# Side-chain changes in a minibinder for S-adenosylmethionine decarboxylase

The target is a bacterial S-adenosylmethionine decarboxylase proenzyme.

Target sequence: MKSLGRHIIAEFYDCDKEMLDNIDAIEFHMKQAAYETGATIVNSSFHRFLPYGVSGVVVISESHLTIHTWPEYGYAAVDLFTCGDHVDPWKAFSYLKKIFKSQRAHVVEHLRGKYDEVGIPENAPHKAVEAEMAEIF

Starting minibinder sequence: GPLEDPEEKKEEFLEIFKENGTLVPGTKSYFFDADDPGIAVVLVITEDGEYTVYVFDVEEFFQ

All structures and outcomes here are computed rather than measured, with each effect judged by comparing predicted interfaces.

## Thr46→Glu + Phe61→Arg

Thr46→Glu + Phe61→Arg ranks far lower than the starting design, which remains the incumbent, the best design so far. Binder Thr46, in the second strand, rests against target Met133, while Phe61, in the second helix, meets the target's Trp90 and Phe137. The candidate cannot be placed reliably on the target. Both changes bring charge to nonpolar neighbours, so either could be responsible.

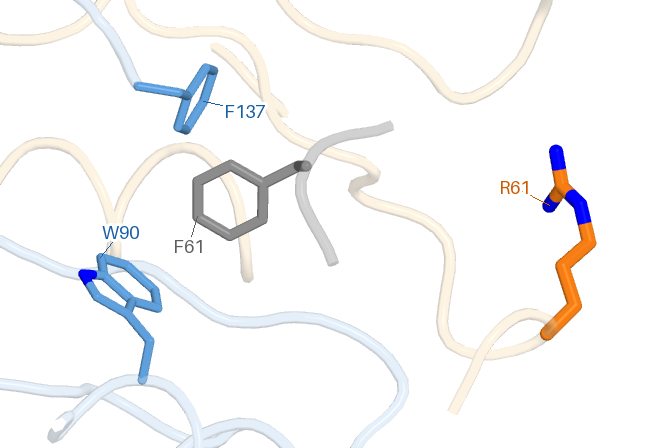
Phe61→Arg is overlaid on the earlier pose near target Trp90 and Phe137, with the old side chain gray, the new one orange and target residues blue. In every panel, a dashed line is a polar contact in that particular model; a bond that most other predictions lack is treated as absent in the text.

## Ser29→His + Ala34→Pro + Phe62→Leu

Ser29→His + Ala34→Pro + Phe62→Leu brings a predicted gain and becomes the incumbent. In the binder's first strand, Ser29 only grazes the target, whereas histidine hydrogen-bonds to target His106 and lies against it and Val108. Proline in the following loop keeps alanine's contact with target Gln103 and adds Arg104. In the second helix, Leu62 retains target Phe93 but gives up Ser94. Histidine's longer, polar side chain is a plausible contributor, though the credit cannot be divided.

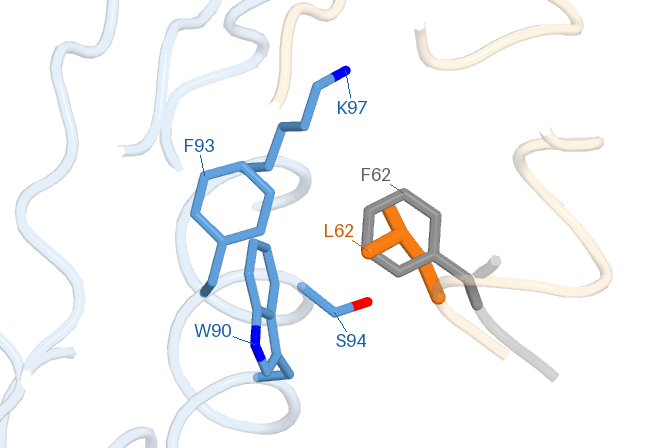
Phe62→Leu is shown with target Trp90, Phe93, Ser94 and Lys97.

## Lys28→Ile + Phe31→Leu

Lys28→Ile + Phe31→Leu ranks level with the incumbent and is not kept. Binder position 28 keeps its backbone hydrogen bond to target Glu109, and isoleucine adds a nonpolar contact with Met133. Farther along the strand, Leu31 and His29 both lose touch with target His106. These effects may cancel, or each may be small.

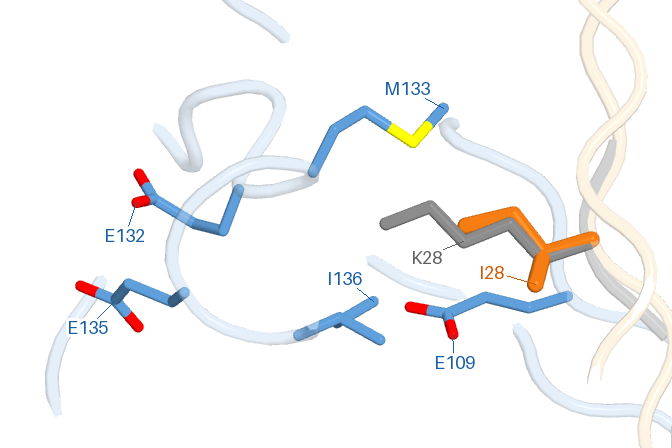
Lys28→Ile is shown near target Glu109, Met133 and Ile136.

## His29→Gln

His29→Gln is predicted to be harmless but offers no advantage, so histidine stays. Glutamine preserves the hydrogen bond to target His106 and the contact with Val108, losing only the packing against His106. An amide can apparently do the work of the ring here.

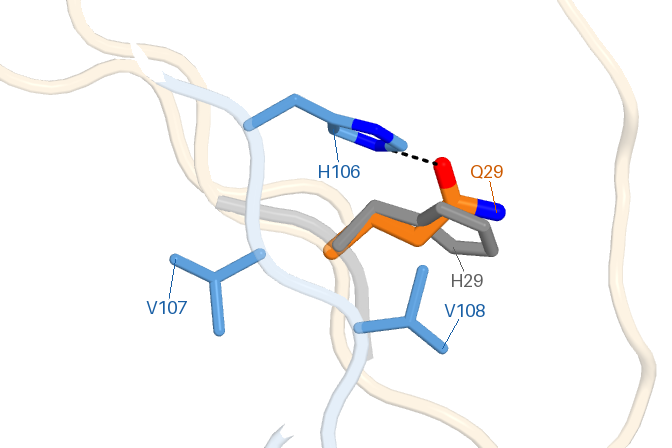
His29→Gln appears beside target His106, Val107 and Val108.

## Lys28→Asp + Tyr30→Val

With Lys28→Asp + Tyr30→Val, the predicted loss is large and the incumbent stands. These binder positions normally pair their backbones with target Glu109 and Val107, joining strand to strand. Tyrosine also lies against target Trp90 and Val107 and hydrogen-bonds to Glu109. No dependable pose emerges for the candidate. Aspartate may be repelled by Glu109, and valine may be too short to replace the ring.

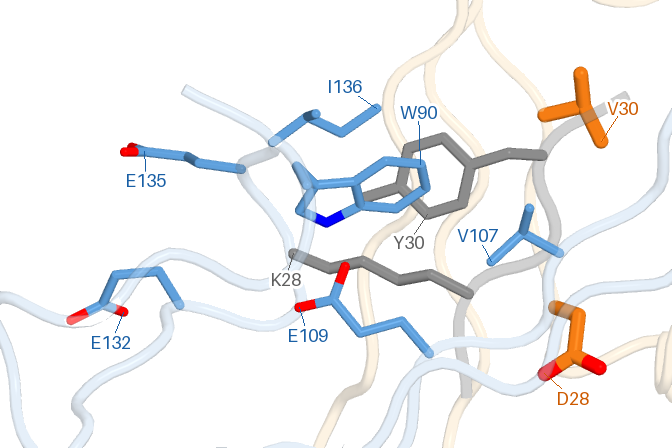
Lys28→Asp + Tyr30→Val is superimposed on the earlier pose, with target Trp90, Val107 and Glu109.

## Tyr30→Phe + Phe56→Trp

Tyr30→Phe + Phe56→Trp leaves the ranking about unchanged and is set aside. Binder Phe30 lacks the hydroxyl that bonds to target Glu109, but keeps Trp90, Val107 and the backbone pairing. In the third strand, Trp56 meets target Ile136 and Phe137 just as phenylalanine does. This suggests that the ring at position 30 matters more than its hydroxyl.

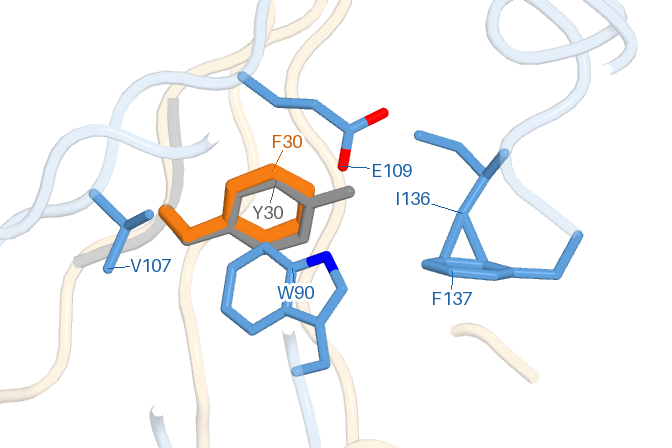
Tyr30→Phe is drawn with target Trp90, Val107 and Glu109.

## Phe31→Lys + Asp33→Glu

Phe31→Lys + Asp33→Glu comes out far behind in the prediction and is dropped. In the incumbent, Phe31 leans on target His106, and the loop residue Asp33 just brushes target Gln103. The candidate has no trustworthy placement to inspect. A flexible, charged lysine may cover His106 poorly, but the longer acid at position 33 could also be at fault.

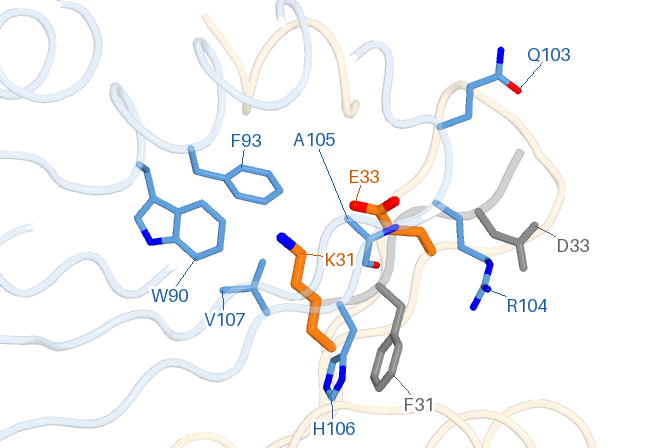
Phe31→Lys + Asp33→Glu is laid over the earlier pose near target Gln103, Arg104 and His106.

## Thr27→Trp

Thr27→Trp is predicted to be very harmful, and threonine stays. It sits in the binder's first strand against target His110, and with tryptophan there the complex becomes uncertain. Threonine is small and well suited to strands, so the bulky indole may simply not fit beside the paired backbones.

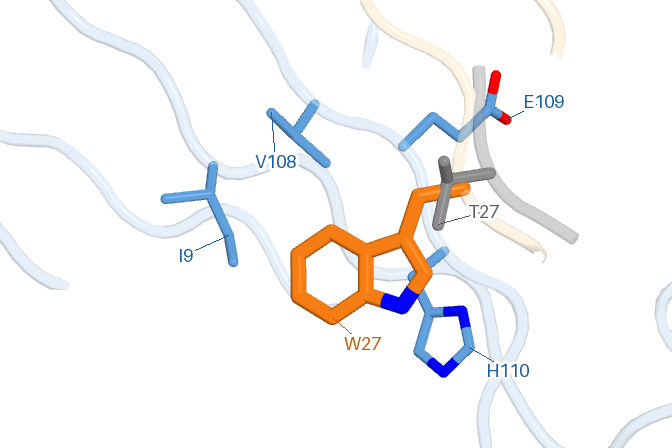
Thr27→Trp is shown with target Ile9, Val108, Glu109 and His110.

## Gly21→Tyr + Val58→Glu

Gly21→Tyr + Val58→Glu ranks far higher and takes over as the incumbent. Neither original residue touches the target consistently. Tyr21 now reaches from a binder loop to target His106, and Glu58, in the second helix, forms a salt bridge with target Lys97. Elsewhere, binder Phe32 gains contact with target Trp90, Asp33 meets Arg104, and the Leu62 backbone hydrogen-bonds to Ser94. Both changes appear to widen the interface with matching chemistry, although their separate shares are unknown.

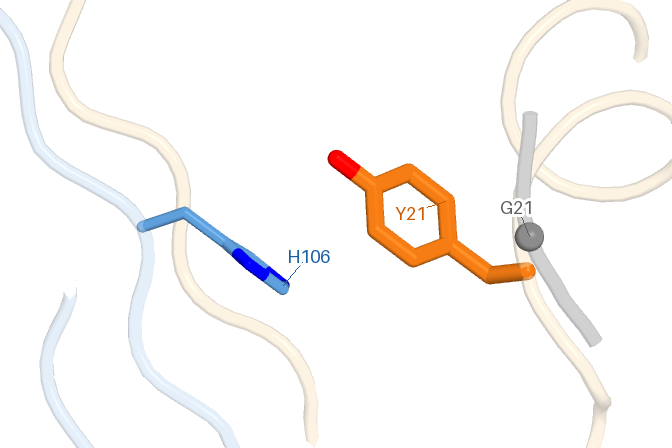
Gly21→Tyr appears next to target His106.

## Phe32→Asn + Asp33→Glu + Leu62→Lys

Phe32→Asn + Asp33→Glu + Leu62→Lys gives a large predicted loss and is discarded. Binder Phe32 projects from the first strand among target Trp90, Phe93, Lys97 and Ala105. Asparagine keeps the backbone bond to Ala105, adds a side-chain bond to it and touches Arg104, but abandons the ring's packing. Binder Glu33 loses target Arg104, and Lys62 leaves Phe93 and Ser94. The added hydrogen bond seems a poor trade for so much nonpolar contact.

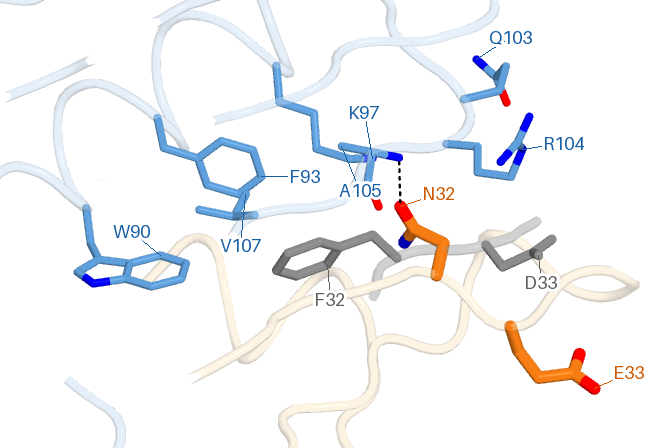
Phe32→Asn + Asp33→Glu is drawn with target Trp90, Phe93, Lys97, Arg104 and Ala105.

## Tyr30→Leu + Glu47→Leu

Tyr30→Leu + Glu47→Leu ranks worse, so the incumbent holds. Binder Leu30 keeps the backbone pairing and target Trp90, but loses side-chain contact with Val107 and Glu109. In a binder loop, Leu47 still touches target Met1 but cannot form glutamate's salt bridge with Lys114. The bridge from binder Glu58 to target Lys97 also disappears. Reduced packing, lost charge pairing or both could explain the result.

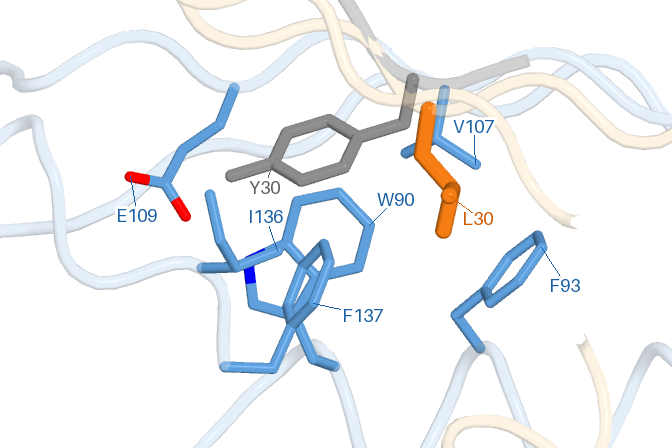
Tyr30→Leu is shown among target Trp90, Phe93, Val107 and Glu109.

## Tyr54→Phe + Phe61→Tyr

For Tyr54→Phe + Phe61→Tyr, the prediction is a large loss, and neither change is kept. Position 54, in the binder's third strand, trades target Phe137 for Met133 while keeping Ile136. Binder Tyr61 still meets target Trp90, but neighbouring Leu62 loses target Ser94, and Asp33 loses Arg104. These modest shifts do not readily explain so steep a fall.

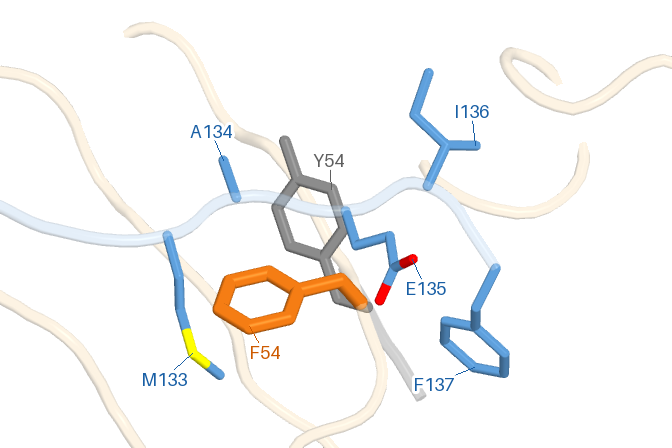
Tyr54→Phe appears with target Met133, Ile136 and Phe137.

## Tyr54→Met

Tyr54→Met comes out about even in the prediction, and tyrosine is retained. Methionine gives up the ring's contacts with target Ile136 and Phe137 and finds no lasting replacement. Those contacts, at the end of the target chain, therefore seem to contribute little.

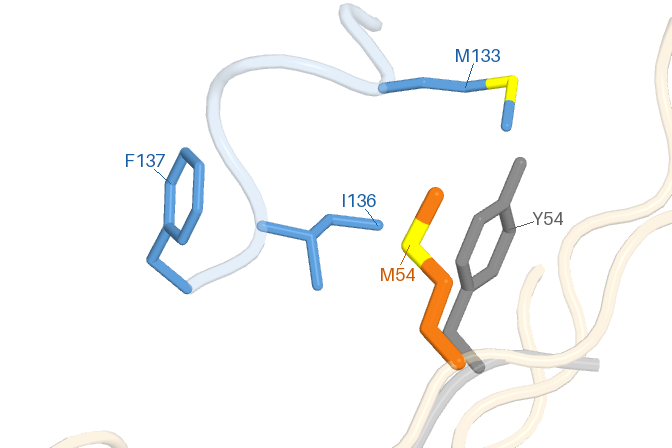
Tyr54→Met is shown near target Met133, Ile136 and Phe137.

## Leu62→Met

Leu62→Met is predicted to be harmful and is not adopted. Leucine lies against Phe93 and Ser94 on the target helix, with a backbone hydrogen bond to Ser94. Methionine touches Ser94 and Lys97, losing both Phe93 and that bond. Since both side chains are nonpolar, shape is the likely difference, with branched leucine fitting better against Phe93.

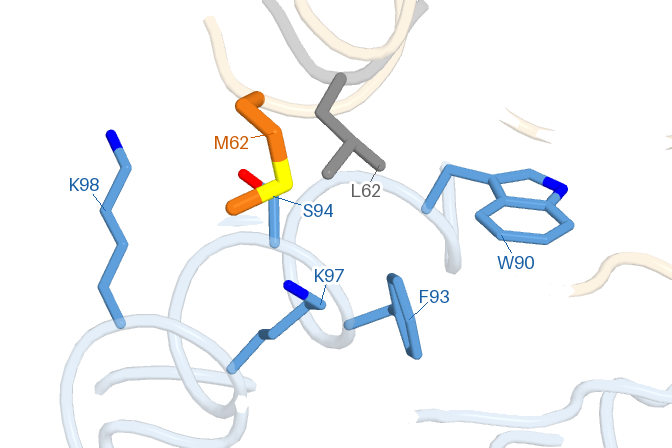
Leu62→Met is drawn beside target Phe93, Ser94 and Lys97.

## Phe32→Leu + Phe56→Tyr

Phe32→Leu + Phe56→Tyr ranks far worse, leaving the incumbent in place. Binder Leu32 keeps target Phe93, Lys97 and Ala105 but does not reach Trp90. Binder Tyr56 only skims target Met133 and Phe137, and binder positions 44, 54 and 56 all lose target Ile136. Leucine may underfill its site, or the added hydroxyl may unsettle nonpolar packing around position 56.

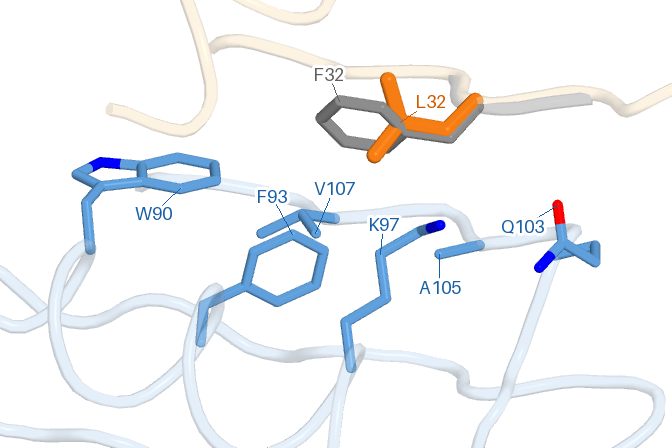
Phe32→Leu is shown among target Trp90, Phe93, Lys97 and Ala105.

## Tyr54→Phe

Alone, Tyr54→Phe is predicted to be harmless, with no gain to carry forward. The ring exchanges target Ile136 for Met133 and keeps Phe137. The earlier large loss, against this same incumbent, thus points to Phe61→Tyr, by itself or in combination. A hydroxyl may be hard to accommodate near target Trp90.

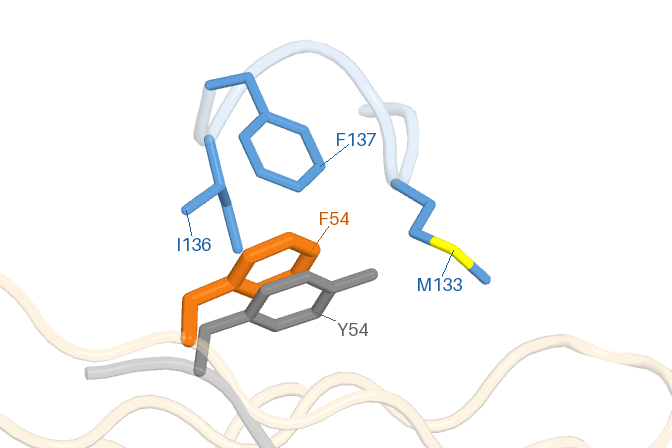
Tyr54→Phe is drawn alongside target Met133, Ile136 and Phe137.

## Phe31→Leu

Phe31→Leu comes out ahead in the prediction and becomes the incumbent. Leucine rests on target His106 as phenylalanine does, while binder His29 stops packing there, so the contacts do not explain the gain. The same change was part of a neutral pair with Lys28→Ile, before binder Tyr21 also reached His106. Its value may depend on the residues around it.

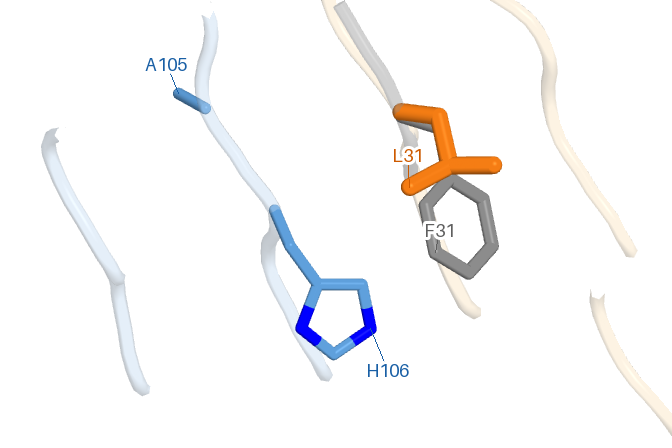
Phe31→Leu appears beside target Ala105 and His106.

## Tyr54→Asp

Tyr54→Asp makes no real difference to the ranking and is left out. In this incumbent, Tyr54 has no persistent target partner, and aspartate finds none either. Binder Val44 loses target Met133 and Phe61 loses Trp90, without evident cost. Tolerance of even a charge supports the view that position 54 is peripheral.

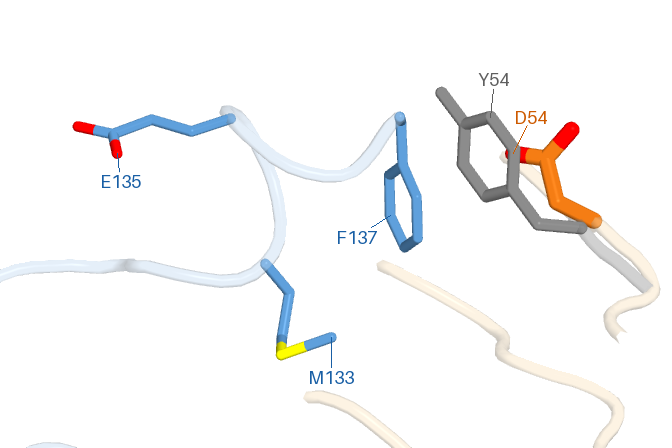
Tyr54→Asp is shown with target Met133, Glu135 and Phe137.

## Asp5→Val + Ala40→Val

Asp5→Val + Ala40→Val ranks higher, and both changes are carried forward. Position 5 lies in a binder loop and position 40 in the second strand, and neither holds a contact with the target before or after. The interface therefore offers no explanation. Valine favors strands and might steady the binder's fold at position 40, but this is conjecture.

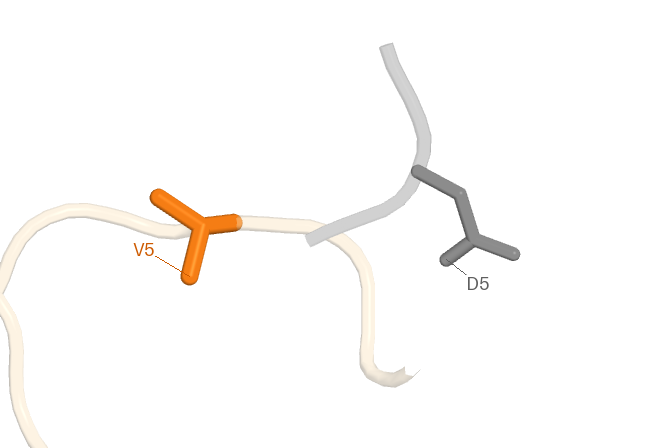
Asp5→Val is shown with the old binder laid onto the new pose and no target residue close enough to draw.

## The resulting design

This last incumbent is the best overall and ranks far above the start. It carries Asp5→Val + Gly21→Tyr + Ser29→His + Phe31→Leu + Ala34→Pro + Ala40→Val + Val58→Glu + Phe62→Leu. Its interface is predicted with confidence, though real binding is untested.

Final sequence: GPLEVPEEKKEEFLEIFKENYTLVPGTKHYLFDPDDPGIVVVLVITEDGEYTVYVFDEEEFLQ

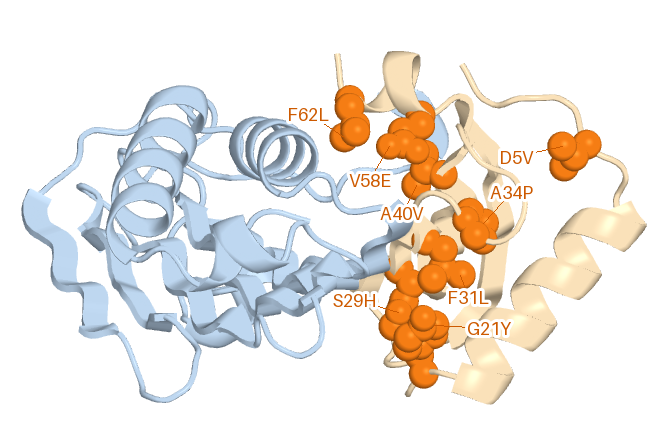
The final complex shows the target in pale blue and the binder in pale orange, with side chains that differ from the start as orange spheres.

## What this target wants from a binder

The predictions favor a binder strand paired with the target's strand, with backbone bonds from binder positions 28, 30 and 32 to target Glu109, Val107 and Ala105. Aromatic rings at 30 and 32 appear best suited to the nonpolar surface around target Trp90, Phe93 and Val107, and the hydroxyl at 30 seems optional. On the strand's other face, the favored residues are a small threonine at 27, a hydrogen-bonding histidine or glutamine at 29, and leucine at 31, joined at target His106 by binder Tyr21.

From the binder's second helix, the predictions favor phenylalanine at 61 and leucine at 62 against the target helix. Binder Asp33 and Glu58 pair with target Lys97, and binder Glu47 with target Lys114, although no acid is tested alone. Position 54 is permissive, and the valines at 5 and 40 help as a pair for unclear reasons.

The clearest things to avoid are tryptophan at 27, methionine at 62 and probably tyrosine at 61. Candidates that remove the rings at 30 or 32, or put a charge at 31, 61 or 62, also rank lower, but each carries other changes, so these warnings are less certain.